# A nanobody against a CoA-binding domain-containing protein

An isoleucine, set in a loop between a proline and a tyrosine, marks the site where this nanobody meets its target, a CoA-binding domain-containing protein. All structures and binding outcomes here are computed predictions, not measurements.

Target sequence: MYMNDIDNNSDDELKRIYSLKNIAVVGMSPTEGKPSNYVPKYLIERGYNIIPVNPIYEEILGNKSYPKVSDIPYHVDIVDIFRKSEDVLPVVQDAILKNGIKVIWMQLGIHNKEAKEIAEKKDIGVIYNRCILKEHQRLF

Starting nanobody: QLQLVESGGGLVQAGGSMRLSCAASGSIIGDVMGWHRQAPGKQRELVAAIFDDYIDYDDSVKGRFTISRDNTKNTVYLQMNSLKVEDTAVYYCARLIWGYKPRRYWGQGTQVTVSS

Here is the predicted structure of the unmutated complex.
Amino acid sequence: MYMNDIDNNSDDELKRIYSLKNIAVVGMSPTEGKPSNYVPKYLIERGYNIIPVNPIYEEILGNKSYPKVSDIPYHVDIVDIFRKSEDVLPVVQDAILKNGIKVIWMQLGIHNKEAKEIAEKKDIGVIYNRCILKEHQRLF
Amino acid sequence: QLQLVESGGGLVQAGGSMRLSCAASGSIIGDVMGWHRQAPGKQRELVAAIFDDYIDYDDSVKGRFTISRDNTKNTVYLQMNSLKVEDTAVYYCARLIWGYKPRRYWGQGTQVTVSS
């Protein structure tokens, strides 16, 4: 089954995505009050395995950080992106080097058409301009 | 021997400009270089970072501050324009070397004071 552009569509598809537990959070921040901090914190509290991806910090919220998604030495299901739209393409170009990625999730205000296209060519689902926390609260 | 020496701080009037420098011992190629700051009574916070072609800024300084590097001099710069009183802080150069066990290094800090 081919998972494309599910941002505008099915709650059943979103619920299926939330059954995936290994989430790399690109642009995760240790700074309280920022969405890139409280969103992954929410997910940790809900039992998700959160892997920070931020080259600036070696650890965030007690979890080892990696400079790139491709540096993560174990399985990743979802890449959740808190980078501005113009910086998303190199993130996705790197992420697709890793086998088994099911979903690229671009947070609120974030969309990159070229990044979406290369992910979709690899049969990776793309969500954009949506908050992974708010959609989770709505469905659970 | 991974030393970081900041320079260029001091007193400046609001609206003014200042350039900070951070000289590293040894090559900075392939390292994450950055500036953090700590205002009185606050936690140290990221200002700007540079790693390969990646550059990131805190929202409060976007459009006013510019980070750059000179790999031949092993030096990182922070150009600070349109300075505000709330930019007053000790500014620290930071270096993160990735590898099997990533290592982070800090400079001694340089005071920046913006007067109204």

Numbering runs sequentially along each chain, not by an antibody scheme. Target residues are labelled as such, and all others are the binder's.

At the start, Val32, Leu46, Ala49, Tyr54 and Asp56 gather around target Ile56, while CDR3 reaches target Pro55 through Glu58 and Ser65 through Pro67. Each mutant is compared with its parent, the best design so far.

## 1. Asp56Ile

The modelled interface after Asp56Ile is plausibly less stable. The CDR2 aspartate rests against target Ile56, whereas the mutant cannot be placed reliably. Despite its hydrophobic neighbour, this position may prefer a polar side chain or dislike branching near the backbone.

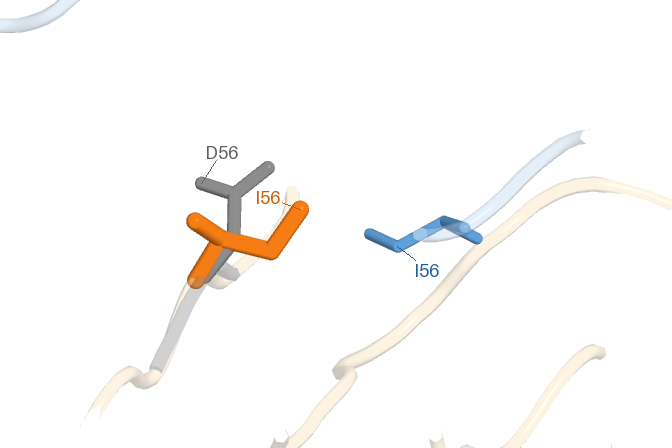
Asp56Ile overlaid on the parent's pose, with the old side chain gray, the new one orange and target Ile56 blue. Dashes in these pictures mark polar contacts in a single prediction; some don't hold up in repeat predictions, and the text doesn't count them.

## 2. Val32Trp

The Val32Trp mutant underperforms the parent in predicted binding. Valine in CDR1 touches target Pro55 and Ile56, and with tryptophan no dependable pose emerges. The indole is probably too large to sit so near the loop.

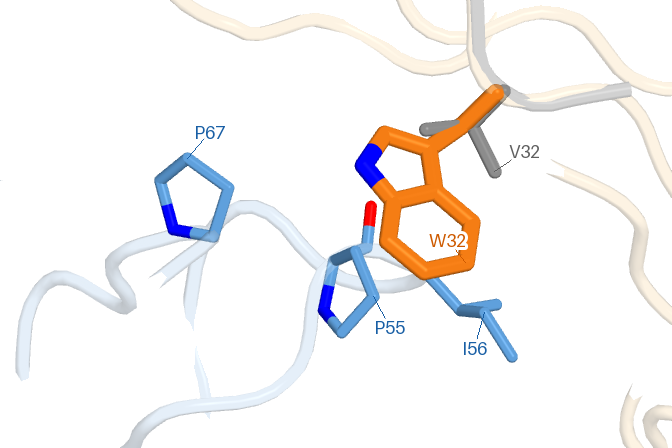
Val32Trp overlaid on the parent's pose, with target Pro55, Ile56 and Pro67.

## 3. Leu96Ser

Predicted affinity after Leu96Ser stands below the parent's. This CDR3 leucine only grazes target Pro55 through Glu58, yet serine leaves the binding mode uncertain. Leucine may fill space or support CDR3 in a way that a small polar group cannot.

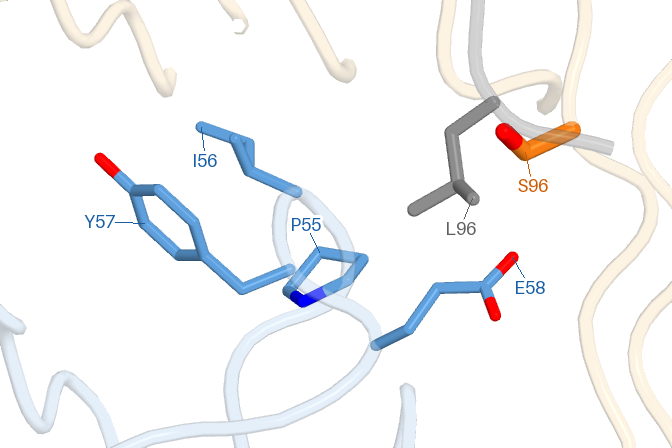
Leu96Ser beside target Pro55, Ile56, Tyr57 and Glu58.

## 4. Tyr54Asp

Tyr54Asp plausibly destabilizes the modelled interface. The CDR2 tyrosine lies against target Pro55, Ile56 and Arg83, and the mutant has no trustworthy placement. Aspartate could in principle pair with the arginine, but charge seems a poor replacement for the ring's broad surface.

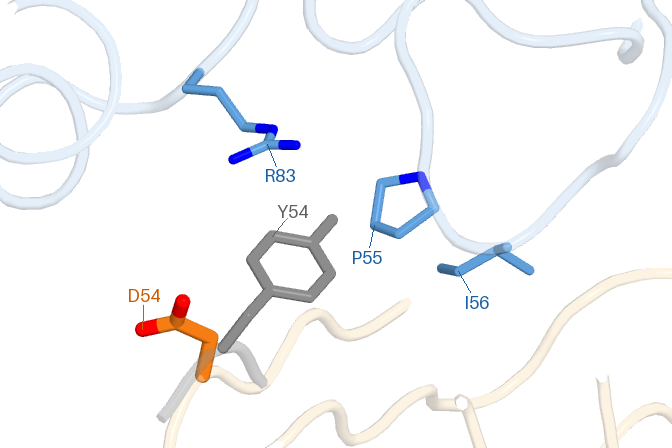
Tyr54Asp superposed on the parent's pose, with target Pro55, Ile56 and Arg83.

## 5. Pro102Gln

The Pro102Gln mutant's computed binding falls short of the parent's. Proline in CDR3 leans on target Glu58, while glutamine's contacts remain unresolved. Proline restricts the backbone, so replacing it may loosen a useful loop shape.

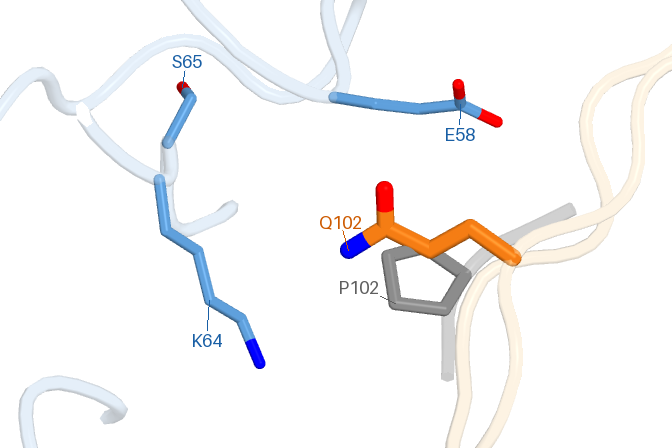
Pro102Gln with target Glu58, Lys64 and Ser65.

## 6. Asp56Glu

Expected affinity after Asp56Glu stands above the parent's. Glutamate touches target Ile56 as aspartate does, and Trp98 gains a contact with target Glu58. The extra methylene may improve the fit against the isoleucine while letting the charge reach solvent. Glu56 is carried forward.

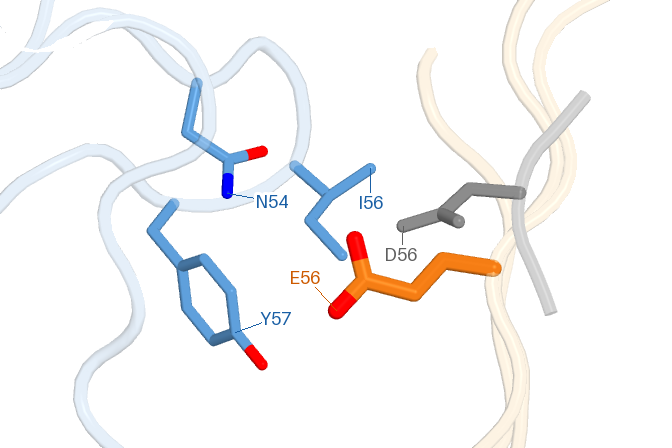
Asp56Glu with target Asn54, Ile56 and Tyr57.

## 7. Arg104His

The predicted interface after Arg104His is plausibly less stable. The CDR3 arginine hydrogen-bonds to the backbone of target Ile56 and lies against target Glu58, forming a salt bridge. Histidine touches and hydrogen-bonds to that glutamate but loses the bridge and the backbone bond, probably because it is shorter and mostly neutral.

Elsewhere, Glu56 gains a hydrogen bond to target Tyr57, but Leu96 parts from target Ile56, and Trp98 from target Ser65 and Tyr66.

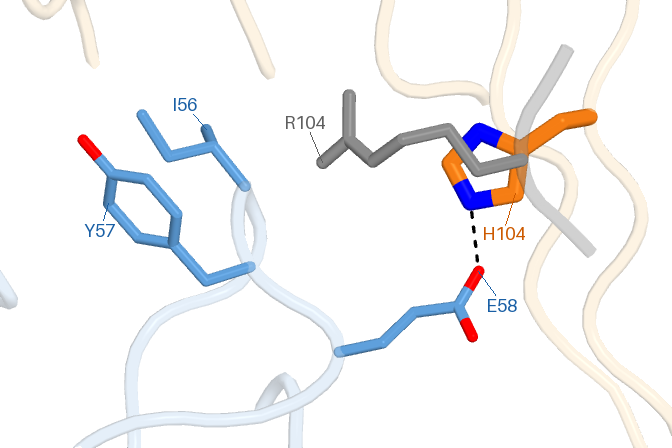
Arg104His with target Ile56, Tyr57 and Glu58.

## 8. Leu96Trp

The Leu96Trp mutant underperforms the parent by a wide margin in predicted binding. In this parent, leucine contacts target Ile56 and Glu58, and tryptophan yields no reliable complex. Together with the serine result, this suggests a space suited to a medium-sized hydrophobic group.

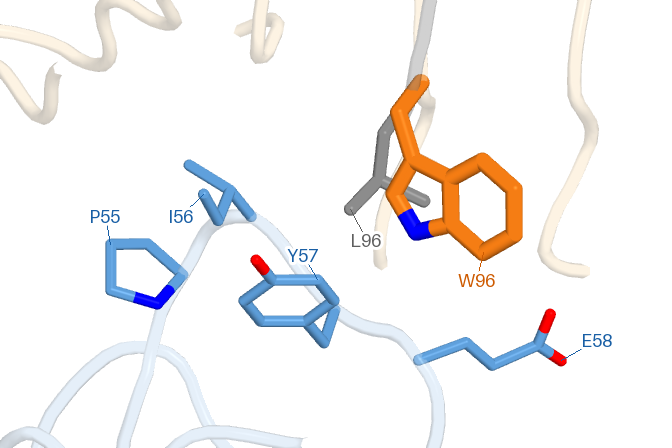
Leu96Trp beside target Pro55, Ile56, Tyr57 and Glu58.

## 9. Arg103Lys

Computed affinity after Arg103Lys stands about level with the parent's. Neither side chain keeps a consistent contact with the target from this CDR3 position, and both are positive, which probably explains the tolerance. The parent keeps Arg103.

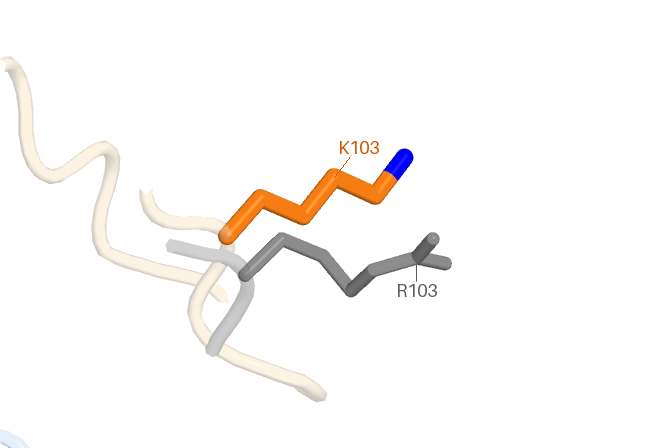
Arg103Lys, with no target residue near enough to draw.

## 10. Phe51Tyr

The modelled interface after Phe51Tyr is plausibly as stable as before. Either ring sits against target Pro55 from CDR2, and the added hydroxyl appears to offer little. Phe51 stays.

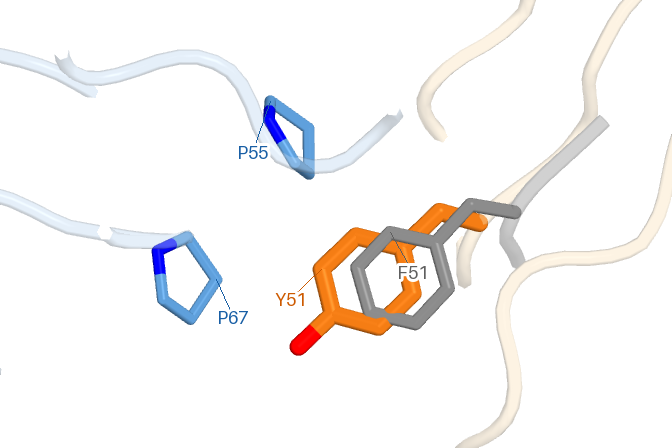
Phe51Tyr with target Pro55 and Pro67.

## 11. Arg104Trp

The Arg104Trp mutant's predicted binding trails far behind the parent's. Arginine links the backbone of target Ile56 with target Glu58, whereas the mutant finds no convincing pose. A rigid, neutral indole cannot form the salt bridge and may also crowd the loop.

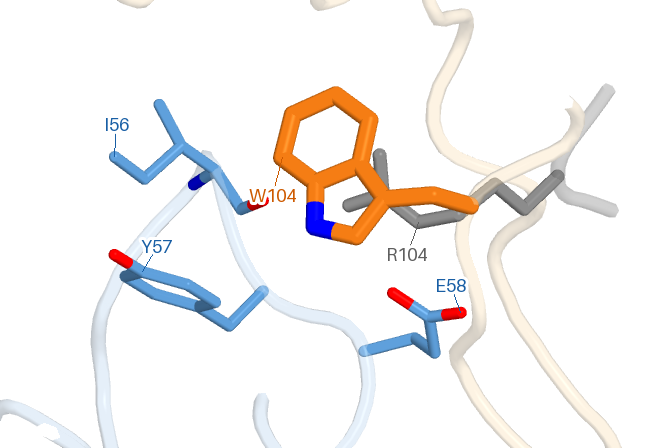
Arg104Trp overlaid on the parent's pose, with target Ile56, Tyr57 and Glu58.

## 12. Val32Ala

Predicted affinity after Val32Ala stands above the parent's. Both residues touch target Ile56, so the contacts alone do not explain the gain. Given the tryptophan result, a smaller side chain may let the target loop settle more comfortably. Ala32 joins Glu56 in the parent.

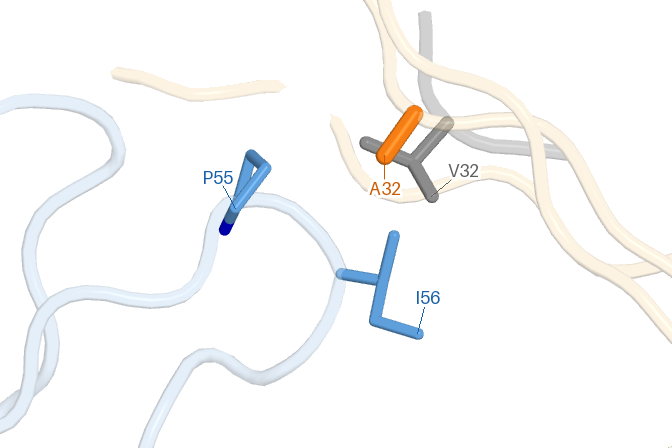
Val32Ala with target Pro55 and Ile56.

## 13. Ala49Leu

The computed interface after Ala49Leu is plausibly much less stable. Alanine's methyl group in CDR2 meets target Ile56, and with leucine the docking becomes uncertain. The larger side chain likely takes up room that the isoleucine needs.

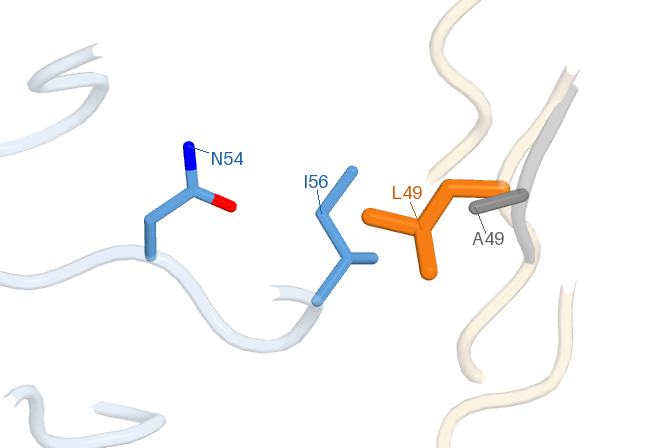
Ala49Leu superposed on the parent's pose, with target Asn54 and Ile56.

## 14. Tyr54Asp

Made in the parent carrying Ala32 and Glu56, Tyr54Asp greatly underperforms it in predicted binding. Tyrosine still covers target Pro55, Ile56 and Arg83, and aspartate again gives no dependable pose. The ring appears to matter in both backgrounds.

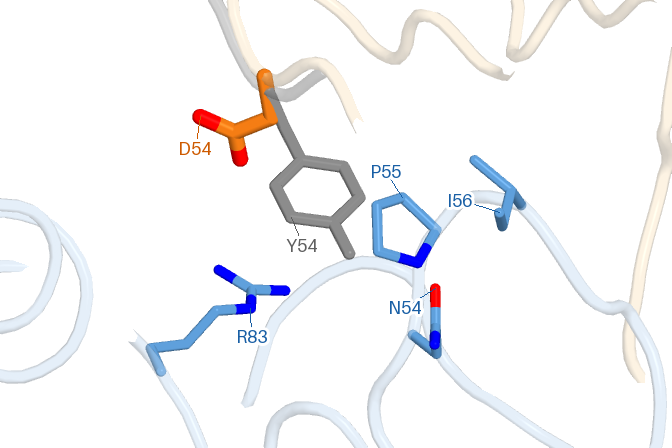
Tyr54Asp overlaid on the parent's pose, with target Asn54, Pro55, Ile56 and Arg83.

## 15. Arg104Asn

Expected affinity after Arg104Asn stands far below the parent's, and the mutant's placement is unresolved. Asparagine can donate hydrogen bonds, but it is uncharged and probably too short to engage both the backbone of target Ile56 and target Glu58 as arginine does.

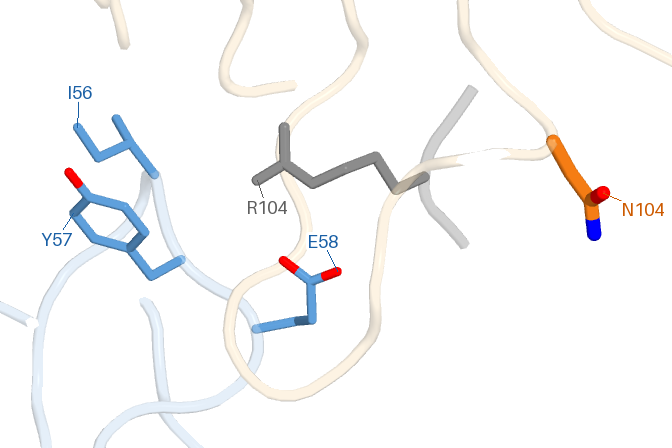
Arg104Asn superposed on the parent's pose, with target Ile56, Tyr57 and Glu58.

## 16. Tyr100Lys

The modelled interface after Tyr100Lys is plausibly more stable. Tyrosine and lysine at this CDR3 position each only brush target Lys64. The contacts do not account for the gain, and two lysines offer no charge attraction. Lys100 is carried forward.

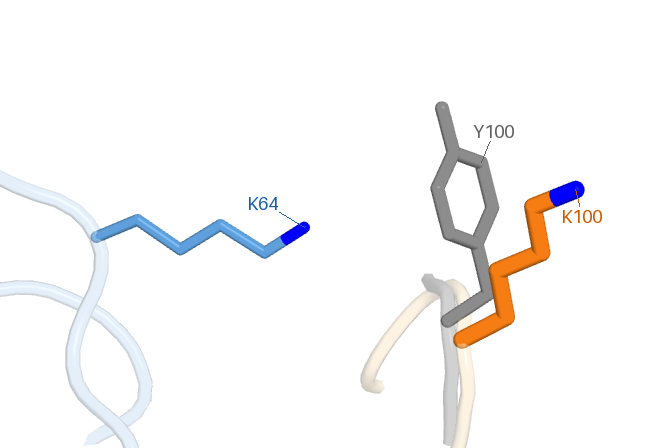
Tyr100Lys with target Lys64.

## 17. Trp98Gly

The Trp98Gly mutant's computed binding falls far short of the parent's. The CDR3 tryptophan hydrogen-bonds to the backbone of target Pro55 and nestles among target Pro55, Tyr57, Glu58, Ser65, Tyr66 and Pro67. Glycine gives no credible pose, presumably because it removes that packing surface and makes the loop more flexible.

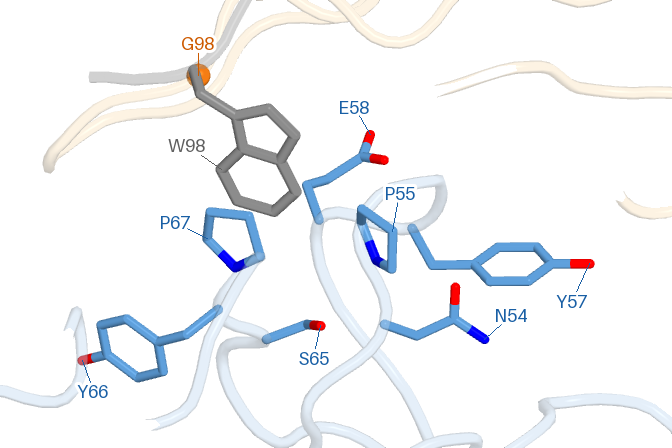
Trp98Gly overlaid on the parent's pose, with target residues including Pro55, Tyr57, Tyr66 and Pro67.

## 18. Pro102Asp

Predicted affinity after Pro102Asp stands far below the parent's. Proline rests on target Glu58, while the mutant cannot be positioned with confidence. As with glutamine, the loop may lose a backbone restraint, and aspartate may also repel the glutamate.

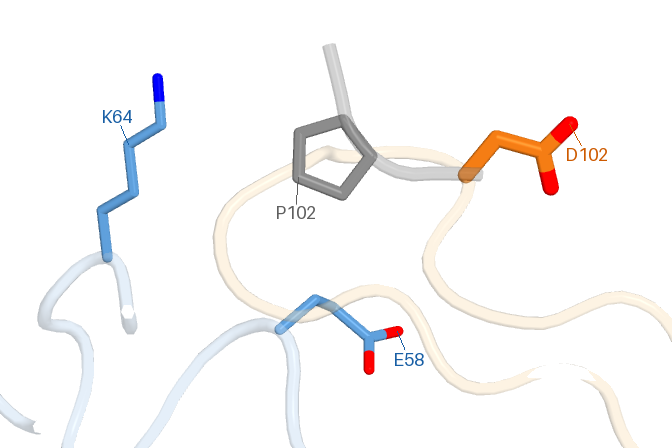
Pro102Asp superposed on the parent's pose, with target Glu58 and Lys64.

## The resulting design and what the target favors

The best design is Val32Ala + Asp56Glu + Tyr100Lys. Its interface is modelled with confidence, and its predicted binding is far better than the starting nanobody's.

Final sequence: QLQLVESGGGLVQAGGSMRLSCAASGSIIGDAMGWHRQAPGKQRELVAAIFDDYIEYDDSVKGRFTISRDNTKNTVYLQMNSLKVEDTAVYYCARLIWGKKPRRYWGQGTQVTVSS

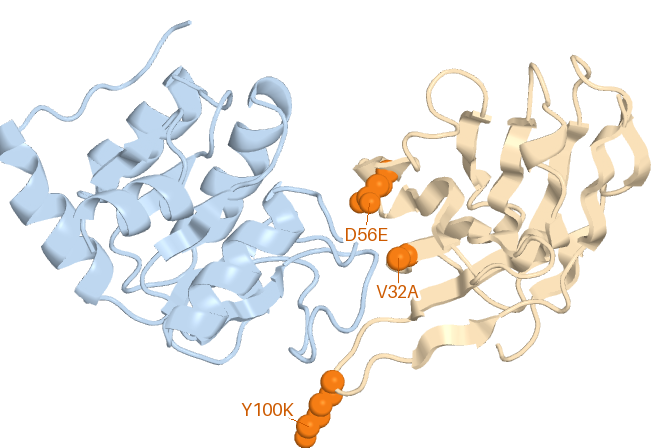
The final complex, with the target pale blue, the binder pale orange and the side chains of Val32Ala + Asp56Glu + Tyr100Lys as orange spheres.

The predictions favor a binder that encloses target Pro55 and Ile56 without crowding them. That means small side chains at binder positions 32 and 49, a medium hydrophobic one at 96, and aromatic rings at 51 and 54. Glutamate is preferred to aspartate or isoleucine at binder position 56.

In CDR3, they favor Trp98 to span the target segments around Pro55 and Tyr66, Pro102 against target Glu58, and Arg104 for the reach and charge to join that glutamate to the backbone of target Ile56. At the margins, lysine is preferred to tyrosine at binder position 100, for unclear reasons, and is tolerated at 103.

The predictions argue against added bulk at binder positions 32, 49 and 96, serine at 96, aspartate at 54, and giving up Trp98, Pro102 or Arg104.